Substitutions in a minibinder against a bacterial Cu(I)-responsive transcriptional regulator

The target is a Cu(I)-responsive transcriptional regulator from bacteria.

Target sequence: MNIGEVAAISGVSAKKIRHYESIGLLPQPGRTDAGYRRYGDKDVARLRFIRHCRDLGFALDQVGELLDLWQNRERSSRQVKALAQAHLADLDEKLRELQAMRTVLEGLVSCCHGDERPDCPIIDSLEAAEGAASLPLTDRPRASLPVKRRQAAK

Starting binder sequence: SRLRRVLDEALAELSSDPEKHERFYEAVARYLREAARARLPEKSIRYGIYEMLEDIFGEELEGEEGEERSLRLYDQIIDRLLEWHRSQ

Predicted starting complex, target first:
Amino acid sequence: MNIGEVAAISGVSAKKIRHYESIGLLPQPGRTDAGYRRYGDKDVARLRFIRHCRDLGFALDQVGELLDLWQNRERSSRQVKALAQAHLADLDEKLRELQAMRTVLEGLVSCCHGDERPDCPIIDSLEAAEGAASLPLTDRPRASLPVKRRQAAK
Amino acid sequence: SRLRRVLDEALAELSSDPEKHERFYEAVARYLREAARARLPEKSIRYGIYEMLEDIFGEELEGEEGEERSLRLYDQIIDRLLEWHRSQ
């Protein structure tokens, strides 16, 4: 399979495949006689595993650990469970931050009359010097950013 | 800081935006302290730094040539950070 075919089958973009190879998360692929990248079923399985880990919110360094455990036939389920439990704690923290954001917005919405008048507690809160920038998501560790990688959620 | 001076040239090639540079320096410094405490292997640290670079600079250089240049710059930045980390 070429890189375009494996990207389609695995659900990982060709850009991401090249990047993972460059940083060593994936092995360098075999090449055809013409010098093109060549992929097989093992590569599809690795890419699907990476994608599933990323969909669950694992950071790339954690994905690297999970790949090592997945390929180690001597692994214990205890090691995998411990890694997943640590990730659950990270997800619980993100849920608390999102709940705090939701609670703030819910309160602002309940105070807004929702008519043609121009005065609005929602706008007033967003306009304040520490409003959007000081909401619970702004100064946290990197792990709470990446649900949408381009949002300024610090 | 000494870390900032080592990286400034490579980061300037990725982006002229000083706010993105400051975001990266703050994030990577925090990450490396945590990585040291957890005694993370260097290959894991490489993946973590790459993710920070892609999160902050992933939109800066477009097209296949821009993407390849970004990967070369990322590799340089990661190698310098790992050298600095070992010296701590």
């Amino acid at each position: 399979m070429n890189i375009g075919e494996v990207a389609a089958i695995s659900g990982v973009s060709a850009k991401k495949i090249r990047h993972y190879e460059s940083i060593g998360l994936l092995p360098q692929p075999g090449r055809t006689d013409a010098g093109y990248r060549r992929y097989g079923d093992k590569d599809v399985a690795r890419l699907r595993f990476i994608r599933h880990c990323r969909d669950l919110g694992f950071a790339l360094d954690q994905v690297g650990e999970l790949l090592d455990l997945w390929q180690n036939r001597e692994r214990s389920s205890r090691q995998v469970k411990a890694l997943a439990q640590a990730h659950l704690a990270d997800l619980d923290e993100k849920l608390r931050e999102l709940q705090a954001m939701r609670t703030v917005l819910e309160g602002l919405v309940s105070c807004c009359h929702g008519d043609e008048r121009p005065d609005c507690p929602i706008i007033d809160s967003l306009e304040a010097a520490e409003g959007a920038a000081s909401l619970p998501l702004t100064d946290r560790p990197r792990a709470s950013l990446p649900v949408k990688r381009r949002q300024a959620a610090k | 800081s000494r870390l900032r001076r080592v990286l400034d040239e490579a980061l300037a090639e990725l982006s002229s935006d000083p706010e993105k540079h400051e975001r990266f320096y703050e994030a990577v410094a925090r990450y490396l302290r945590e990585a040291a405490r957890a005694r993370l292997p260097e290959k894991s640290i490489r993946y973590g730094i790459y993710e920070m670079l892609e999160d902050i600079f992933g939109e800066e250089l477009e097209g296949e040539e821009g993407e390849e240049r970004s990967l070369r710059l990322y590799d340089q930045i990661i190698d310098r950070l790992l050298e600095w980390h070992r010296s701590q």

Every structure and every effect on binding described here comes from a computational prediction of the complex, and none has been measured.

1. The first candidate makes E67H in the starting binder, which serves as the parent sequence. E67, on binder helix 4, forms a salt bridge with target R18, hydrogen bonds to target H19, and rests against target K15 and H19. The substitution is computed to be unfavorable. No reliable bound arrangement emerges, so the histidine's contacts are unknown. A likely cause is the loss of a negative charge beside two basic target residues, since histidine is mostly neutral.

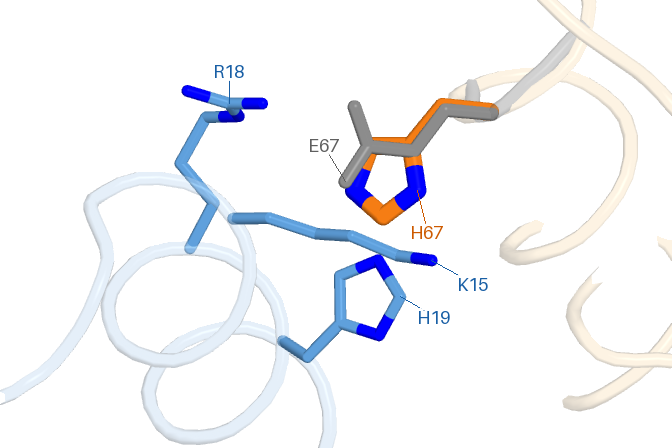
E67H overlaid on the parent's pose near target K15, R18 and H19, with the old side chain in gray, the new one in orange and target residues in blue. These views use one predicted model apiece and draw its polar contacts as dashes; the text counts only contacts that most of the models share.

2. E67N replaces the same glutamate, the partner of target K15, R18 and H19, with a small amide. This candidate is expected to be a weaker binder than the parent sequence, and its placement on the target is uncertain. Asparagine can hydrogen bond, but it is shorter than glutamate and cannot form a salt bridge. Together with E67H, this suggests that polarity alone is not enough at this position in the starting design.

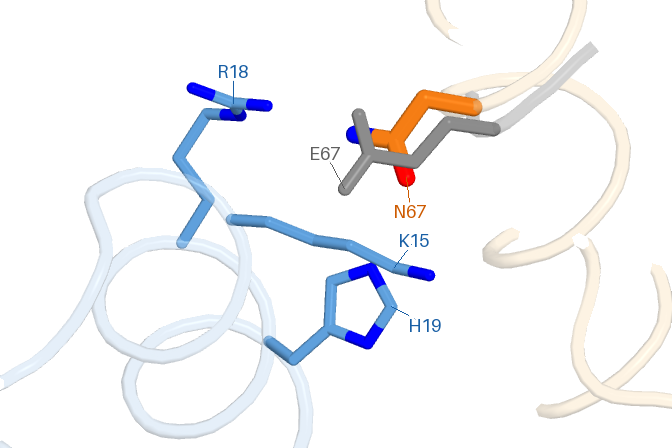
E67N overlaid on the parent's pose, beside target K15, R18 and H19.

3. Next is E51W, on binder helix 3. E51 forms a salt bridge with target R54 and lies against target L60, whose backbone it hydrogen bonds. The change is computed to be unfavorable, and the prediction gives no dependable position for the tryptophan. A carboxylate can pair with an arginine while accepting a backbone hydrogen bond. The bulky indole can do neither job, which probably explains the loss.

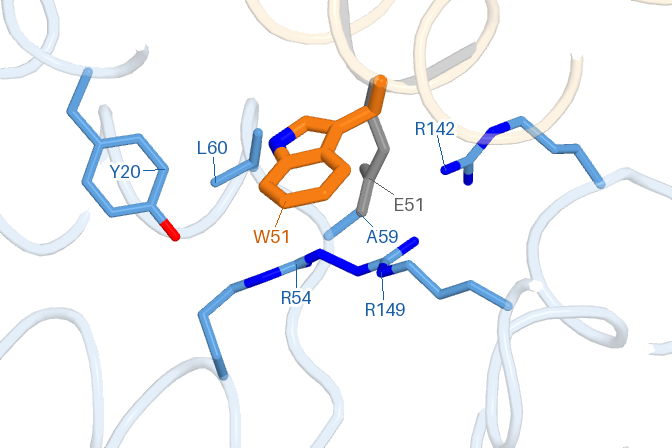
E51W superimposed on the parent's pose, with target residues including R54, A59 and L60.

4. E51P+M52V alters two neighbors in binder helix 3. E51 engages target R54 and L60, while M52 has no consistent contact with the target. The expected result is a weaker binder, with no clear binding geometry. Proline removes the carboxylate and may distort the helix, and valine is a poorer helix former than methionine. Either substitution could contribute.

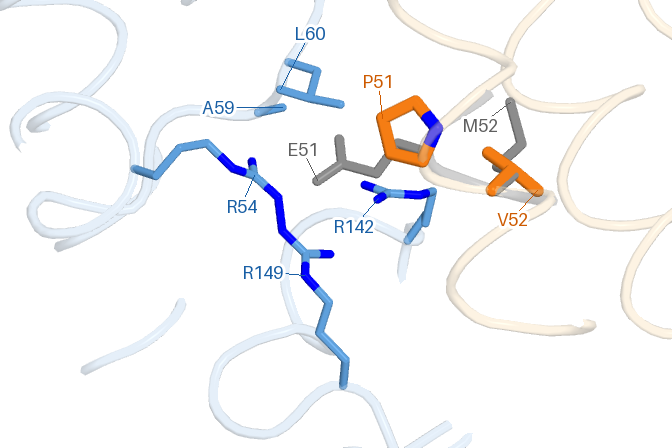
E51P+M52V laid over the parent's pose, near target R54, A59, L60, R142 and R149.

5. D75P changes an aspartate on binder helix 4 that makes no lasting contact with the target. It is computed to be strongly favorable, and this candidate becomes the parent sequence. P75 only grazes target S22, too little to explain the gain, but the binder settles into a different position. Binder E68 gains a salt bridge with target R18, binder S70 hydrogen bonds to target H19, and binder Y74 leans on that same histidine, while binder Y50 loses its hydrogen bond to it. Proline often bends or interrupts a helix, so it may reshape helix 4 in a way that brings more of it against the target.

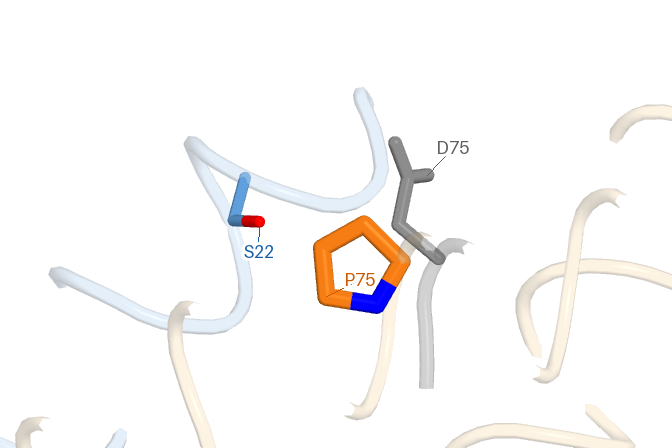
D75P shown with target S22.

6. With P75 in place, Y50I+E51W changes two residues on binder helix 3. Y50 nestles against target H19, Y20, I23 and L60, and E51 holds target R54 and L60. This candidate is expected to be a much weaker binder than the parent sequence, and it cannot be placed reliably. E51W was already unfavorable alone in the starting design. Isoleucine may add to the damage by covering less surface than a tyrosine ring, but its share cannot be separated out.

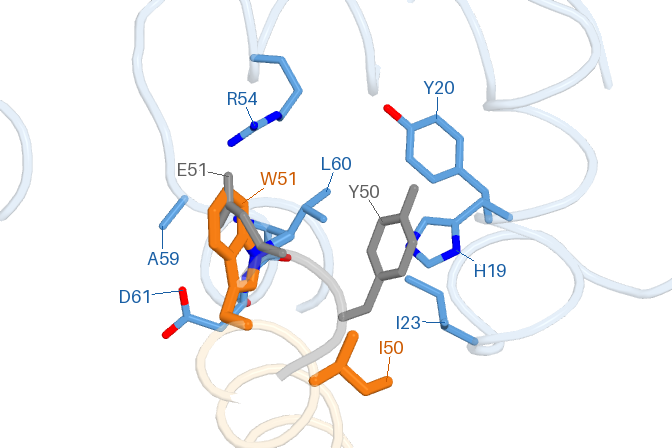
Y50I+E51W with target residues including H19, Y20, I23, R54 and L60.

7. Y50Q changes only the binder tyrosine that covers target H19, Y20, I23 and L60. The substitution is computed to be very unfavorable, leaving no trustworthy model of the complex. Glutamine keeps the ability to hydrogen bond but lacks a broad, flat face. The reasonable inference is that this aromatic and aliphatic patch of the target needs the packing that the ring provides.

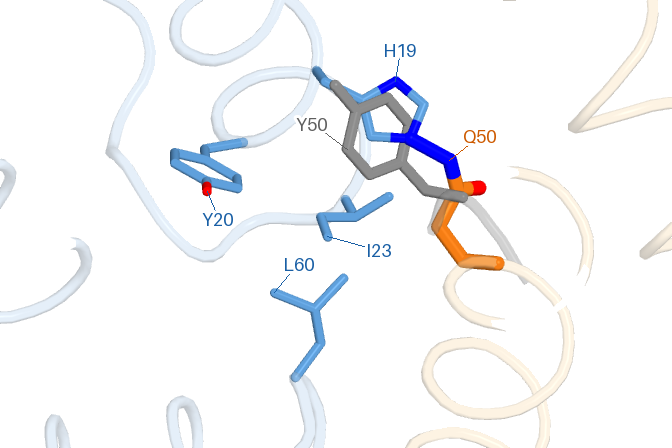
Y50Q among target H19, Y20, I23 and L60.

8. S44R+S70I replaces two binder serines. S44, on helix 3, just brushes target D61 and E65, and S70, on helix 4, hydrogen bonds to target H19. The pair is computed to be about neutral, so the parent sequence is kept. R44 lies along target E65 and forms salt bridges with target E65 and D68, while I70 trades the hydrogen bond for packing against target H19. The binder also shifts, and its Y50 and E67 gain hydrogen bonds to that histidine. In exchange, binder Y50 leaves target Y20, and binder E54 and E68 lose their salt bridges to target K15 and R18, respectively. The gains and losses plausibly cancel.

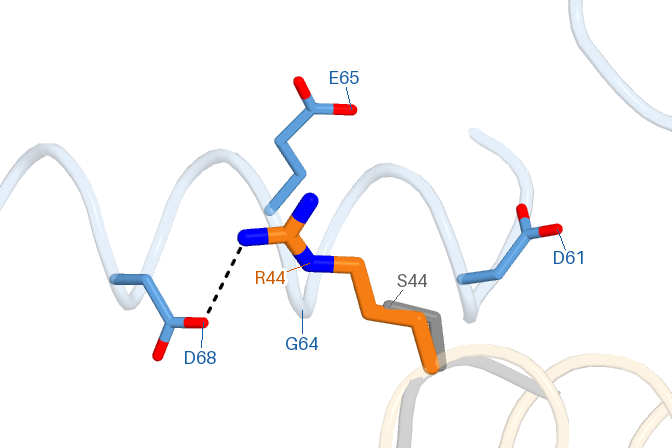
S44R facing target D61, G64, E65 and D68.

9. Y47H puts a different ring on binder helix 3. Y47 fits among target I23, G24, L25, L60, D61 and G64, and hydrogen bonds to the backbone of target G24. A far weaker binder is expected, and the prediction does not settle on a bound position. Histidine is smaller and more polar, so it probably cannot both fill this largely nonpolar site and reach the backbone as tyrosine does.

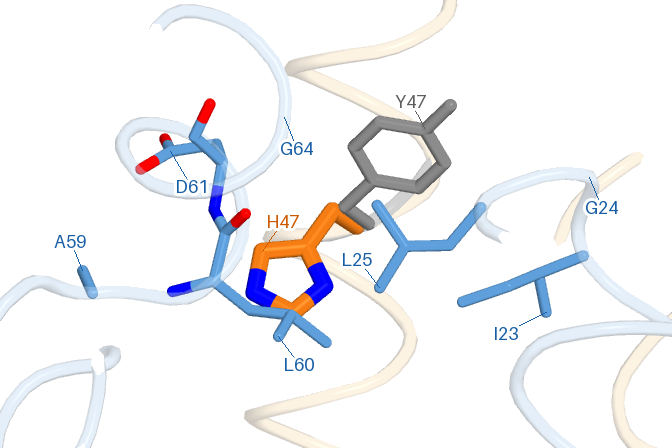
Y47H overlaid on the parent's pose, with target residues including I23, G24, L25, L60, D61 and G64.

10. E51K reverses the charge of the binder residue that pairs with target R54 and the backbone of target L60. This is computed to be highly unfavorable. The lysine's contacts cannot be assigned with confidence, but in the parent's geometry it would bring a positive charge up to an arginine. Its side chain also cannot accept the backbone hydrogen bond, and both problems are likely to matter.

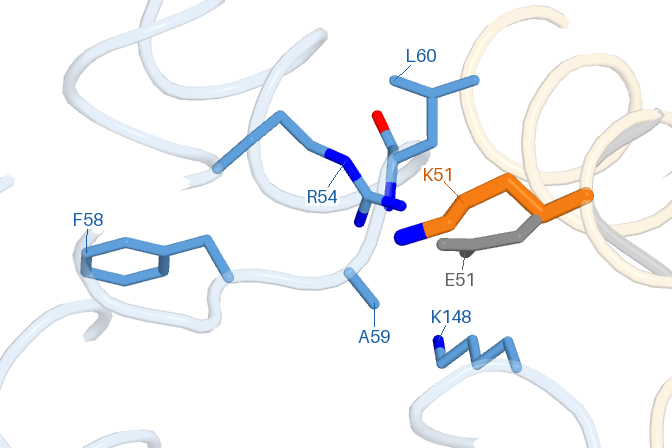
E51K superimposed on the parent's pose, near target R54, F58, A59, L60 and K148.

11. E51H swaps that same glutamate, with its links to target R54 and L60, for an imidazole. The candidate is expected to be a much weaker binder, and its bound arrangement is unresolved. Because histidine is mostly uncharged, repulsion is unlikely to be the whole story at this position. What tryptophan, lysine and histidine have in common is the missing carboxylate.

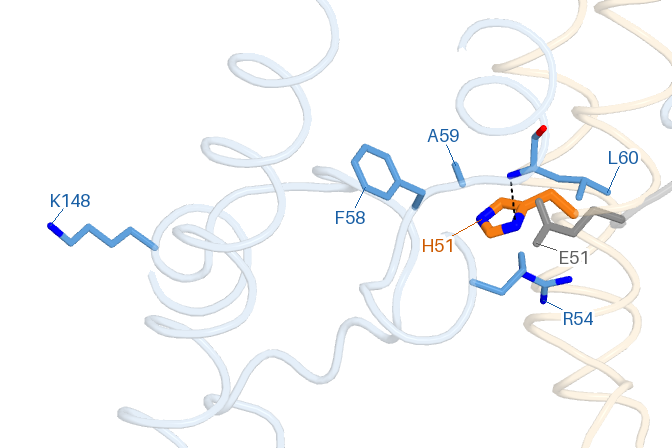
E51H beside target R54, F58, A59, L60 and K148.

12. E34D+E51D shortens two acidic binder side chains. E34, on helix 2, has no regular partner on the target, whereas E51 contacts target R54 and L60. Predicted binding is essentially unchanged, and neither substitution is carried forward. D51 keeps the salt bridge to target R54, along with the packing and backbone hydrogen bond at target L60, which suggests that the carboxylate matters more than side-chain length. Elsewhere, binder E67 loses its salt bridge with target R18, so that pairing appears dispensable in this background.

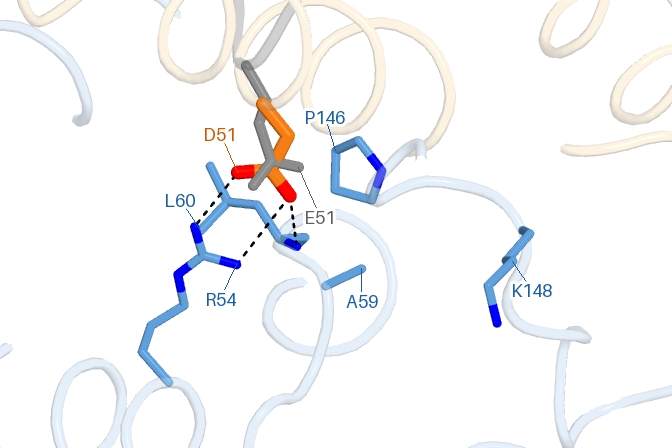
E51D with target R54, A59, L60, P146 and K148.

13. In Y50E+E51G, the binder residues replaced are the tyrosine against target H19, Y20, I23 and L60 and the glutamate at target R54 and L60. The combination is computed to be strongly unfavorable and yields no credible docked structure. An acid one position earlier apparently does not stand in for E51, perhaps because adjacent helical residues point in different directions. The ring is also gone and glycine tends to loosen helices, so several causes are possible.

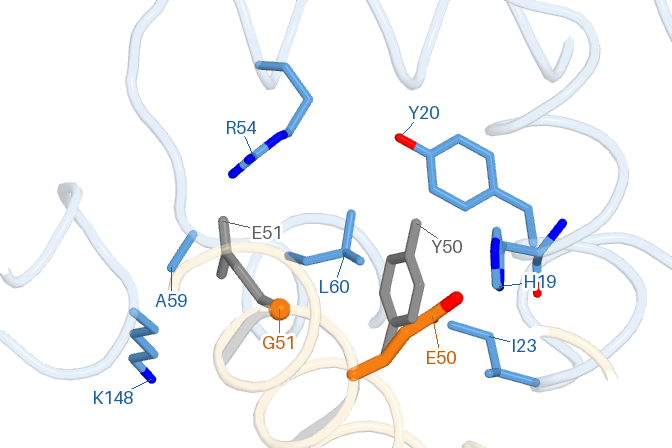
Y50E+E51G laid over the parent's pose, with target residues including H19, Y20, I23, R54 and L60.

14. S44Y+M52I makes two substitutions on binder helix 3. S44 has only glancing contact with target D61 and E65, and M52 has no persistent contact. This candidate is expected to be a stronger binder and becomes the parent sequence, with both substitutions retained. Y44 spreads across target D61, G64, E65 and D68 and hydrogen bonds to the last of these, while I52 still does not engage the target. The binder moves, bringing its Y31 and L40 to rest against target D61. The ring may suit the open helical surface around target G64, and unlike the R44 candidate, this one gives up no contacts elsewhere. That makes Y44 a plausible source of the gain, though an indirect effect of I52 cannot be excluded.

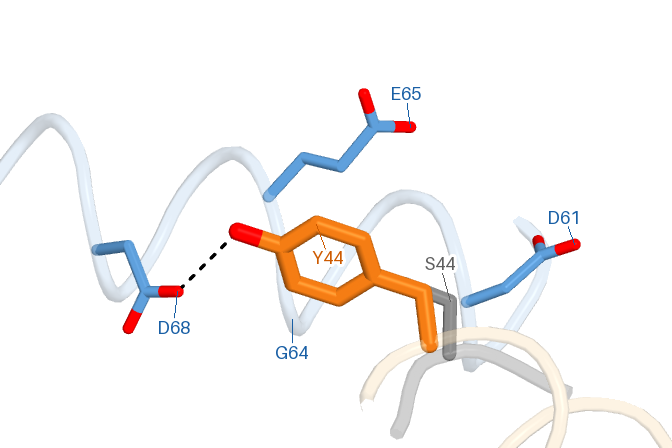
S44Y facing target D61, G64, E65 and D68.

15. E34R+Y47K introduces two positive side chains into the binder. E34 has no stable target contact, while Y47 occupies the site lined by target I23, G24, L25, L60, D61 and G64. The pair is computed to be very unfavorable, with no well-defined complex. As with Y47H, losing the tyrosine's packing and its hydrogen bond to the target G24 backbone is a likely cause, although E34R is not tested separately.

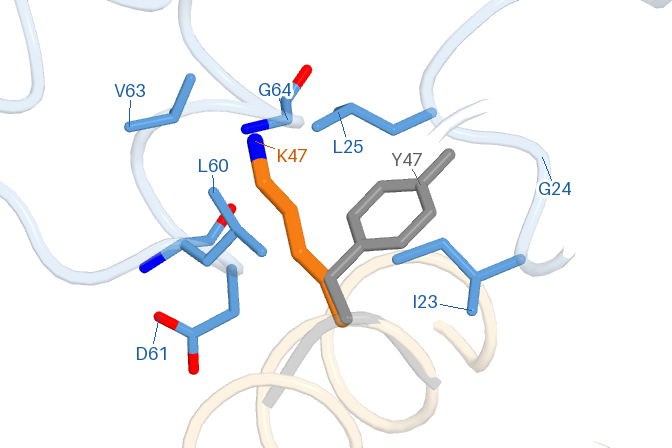
Y47K overlaid on the parent's pose, among target I23, G24, L25, L60, D61, V63 and G64.

The best design of the series is candidate 14, which carries S44Y+M52I+D75P. It is expected to be a much stronger binder than the starting sequence, and its interface is predicted with confidence.

Final binder sequence: SRLRRVLDEALAELSSDPEKHERFYEAVARYLREAARARLPEKYIRYGIYEILEDIFGEELEGEEGEERSLRLYPQIIDRLLEWHRSQ

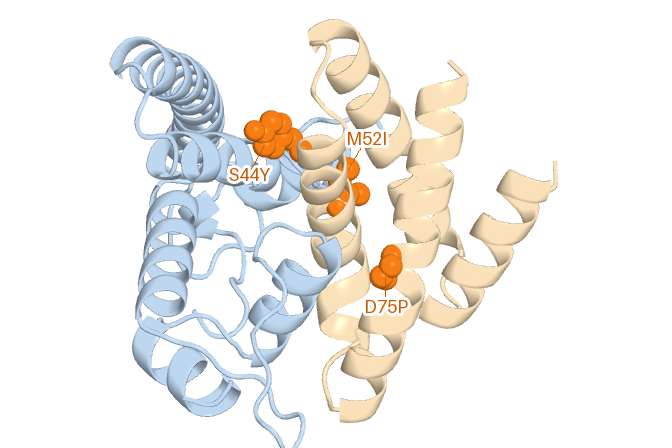
The whole final complex, with the target in pale blue, the binder in pale orange and the side chains that differ from the start as orange spheres.

Against this target, the predictions favor an interface built on binder helix 3. Position 47 prefers a tyrosine that fits between target I23, L25 and L60 and reaches the target G24 backbone. Position 50 prefers a tyrosine ring over target H19, Y20, I23 and L60. Position 51 calls for a carboxylate, glutamate or aspartate, to meet target R54 and the target L60 backbone, and in the final design E51 also pairs with target R149. A tyrosine at position 44, tested only alongside I52, is favored over the acidic target stretch from D61 to D68, which binder Y31, L40 and K43 also contact.

On the other side of the site, the favored design sets binder E54, E67 and E68 against target K15 and R18, and surrounds target H19 with binder S70, L71 and Y74. Binder P75 seems to support this arrangement indirectly, so its benefit may be specific to this scaffold. The predictions argue against smaller polar or charged replacements for binder Y47 and Y50, against removing the acid at position 51 and, at least in the starting design, against histidine or asparagine at position 67. They also show no net benefit when new salt bridges come at the cost of existing ones, so each substitution is best judged across the whole interface.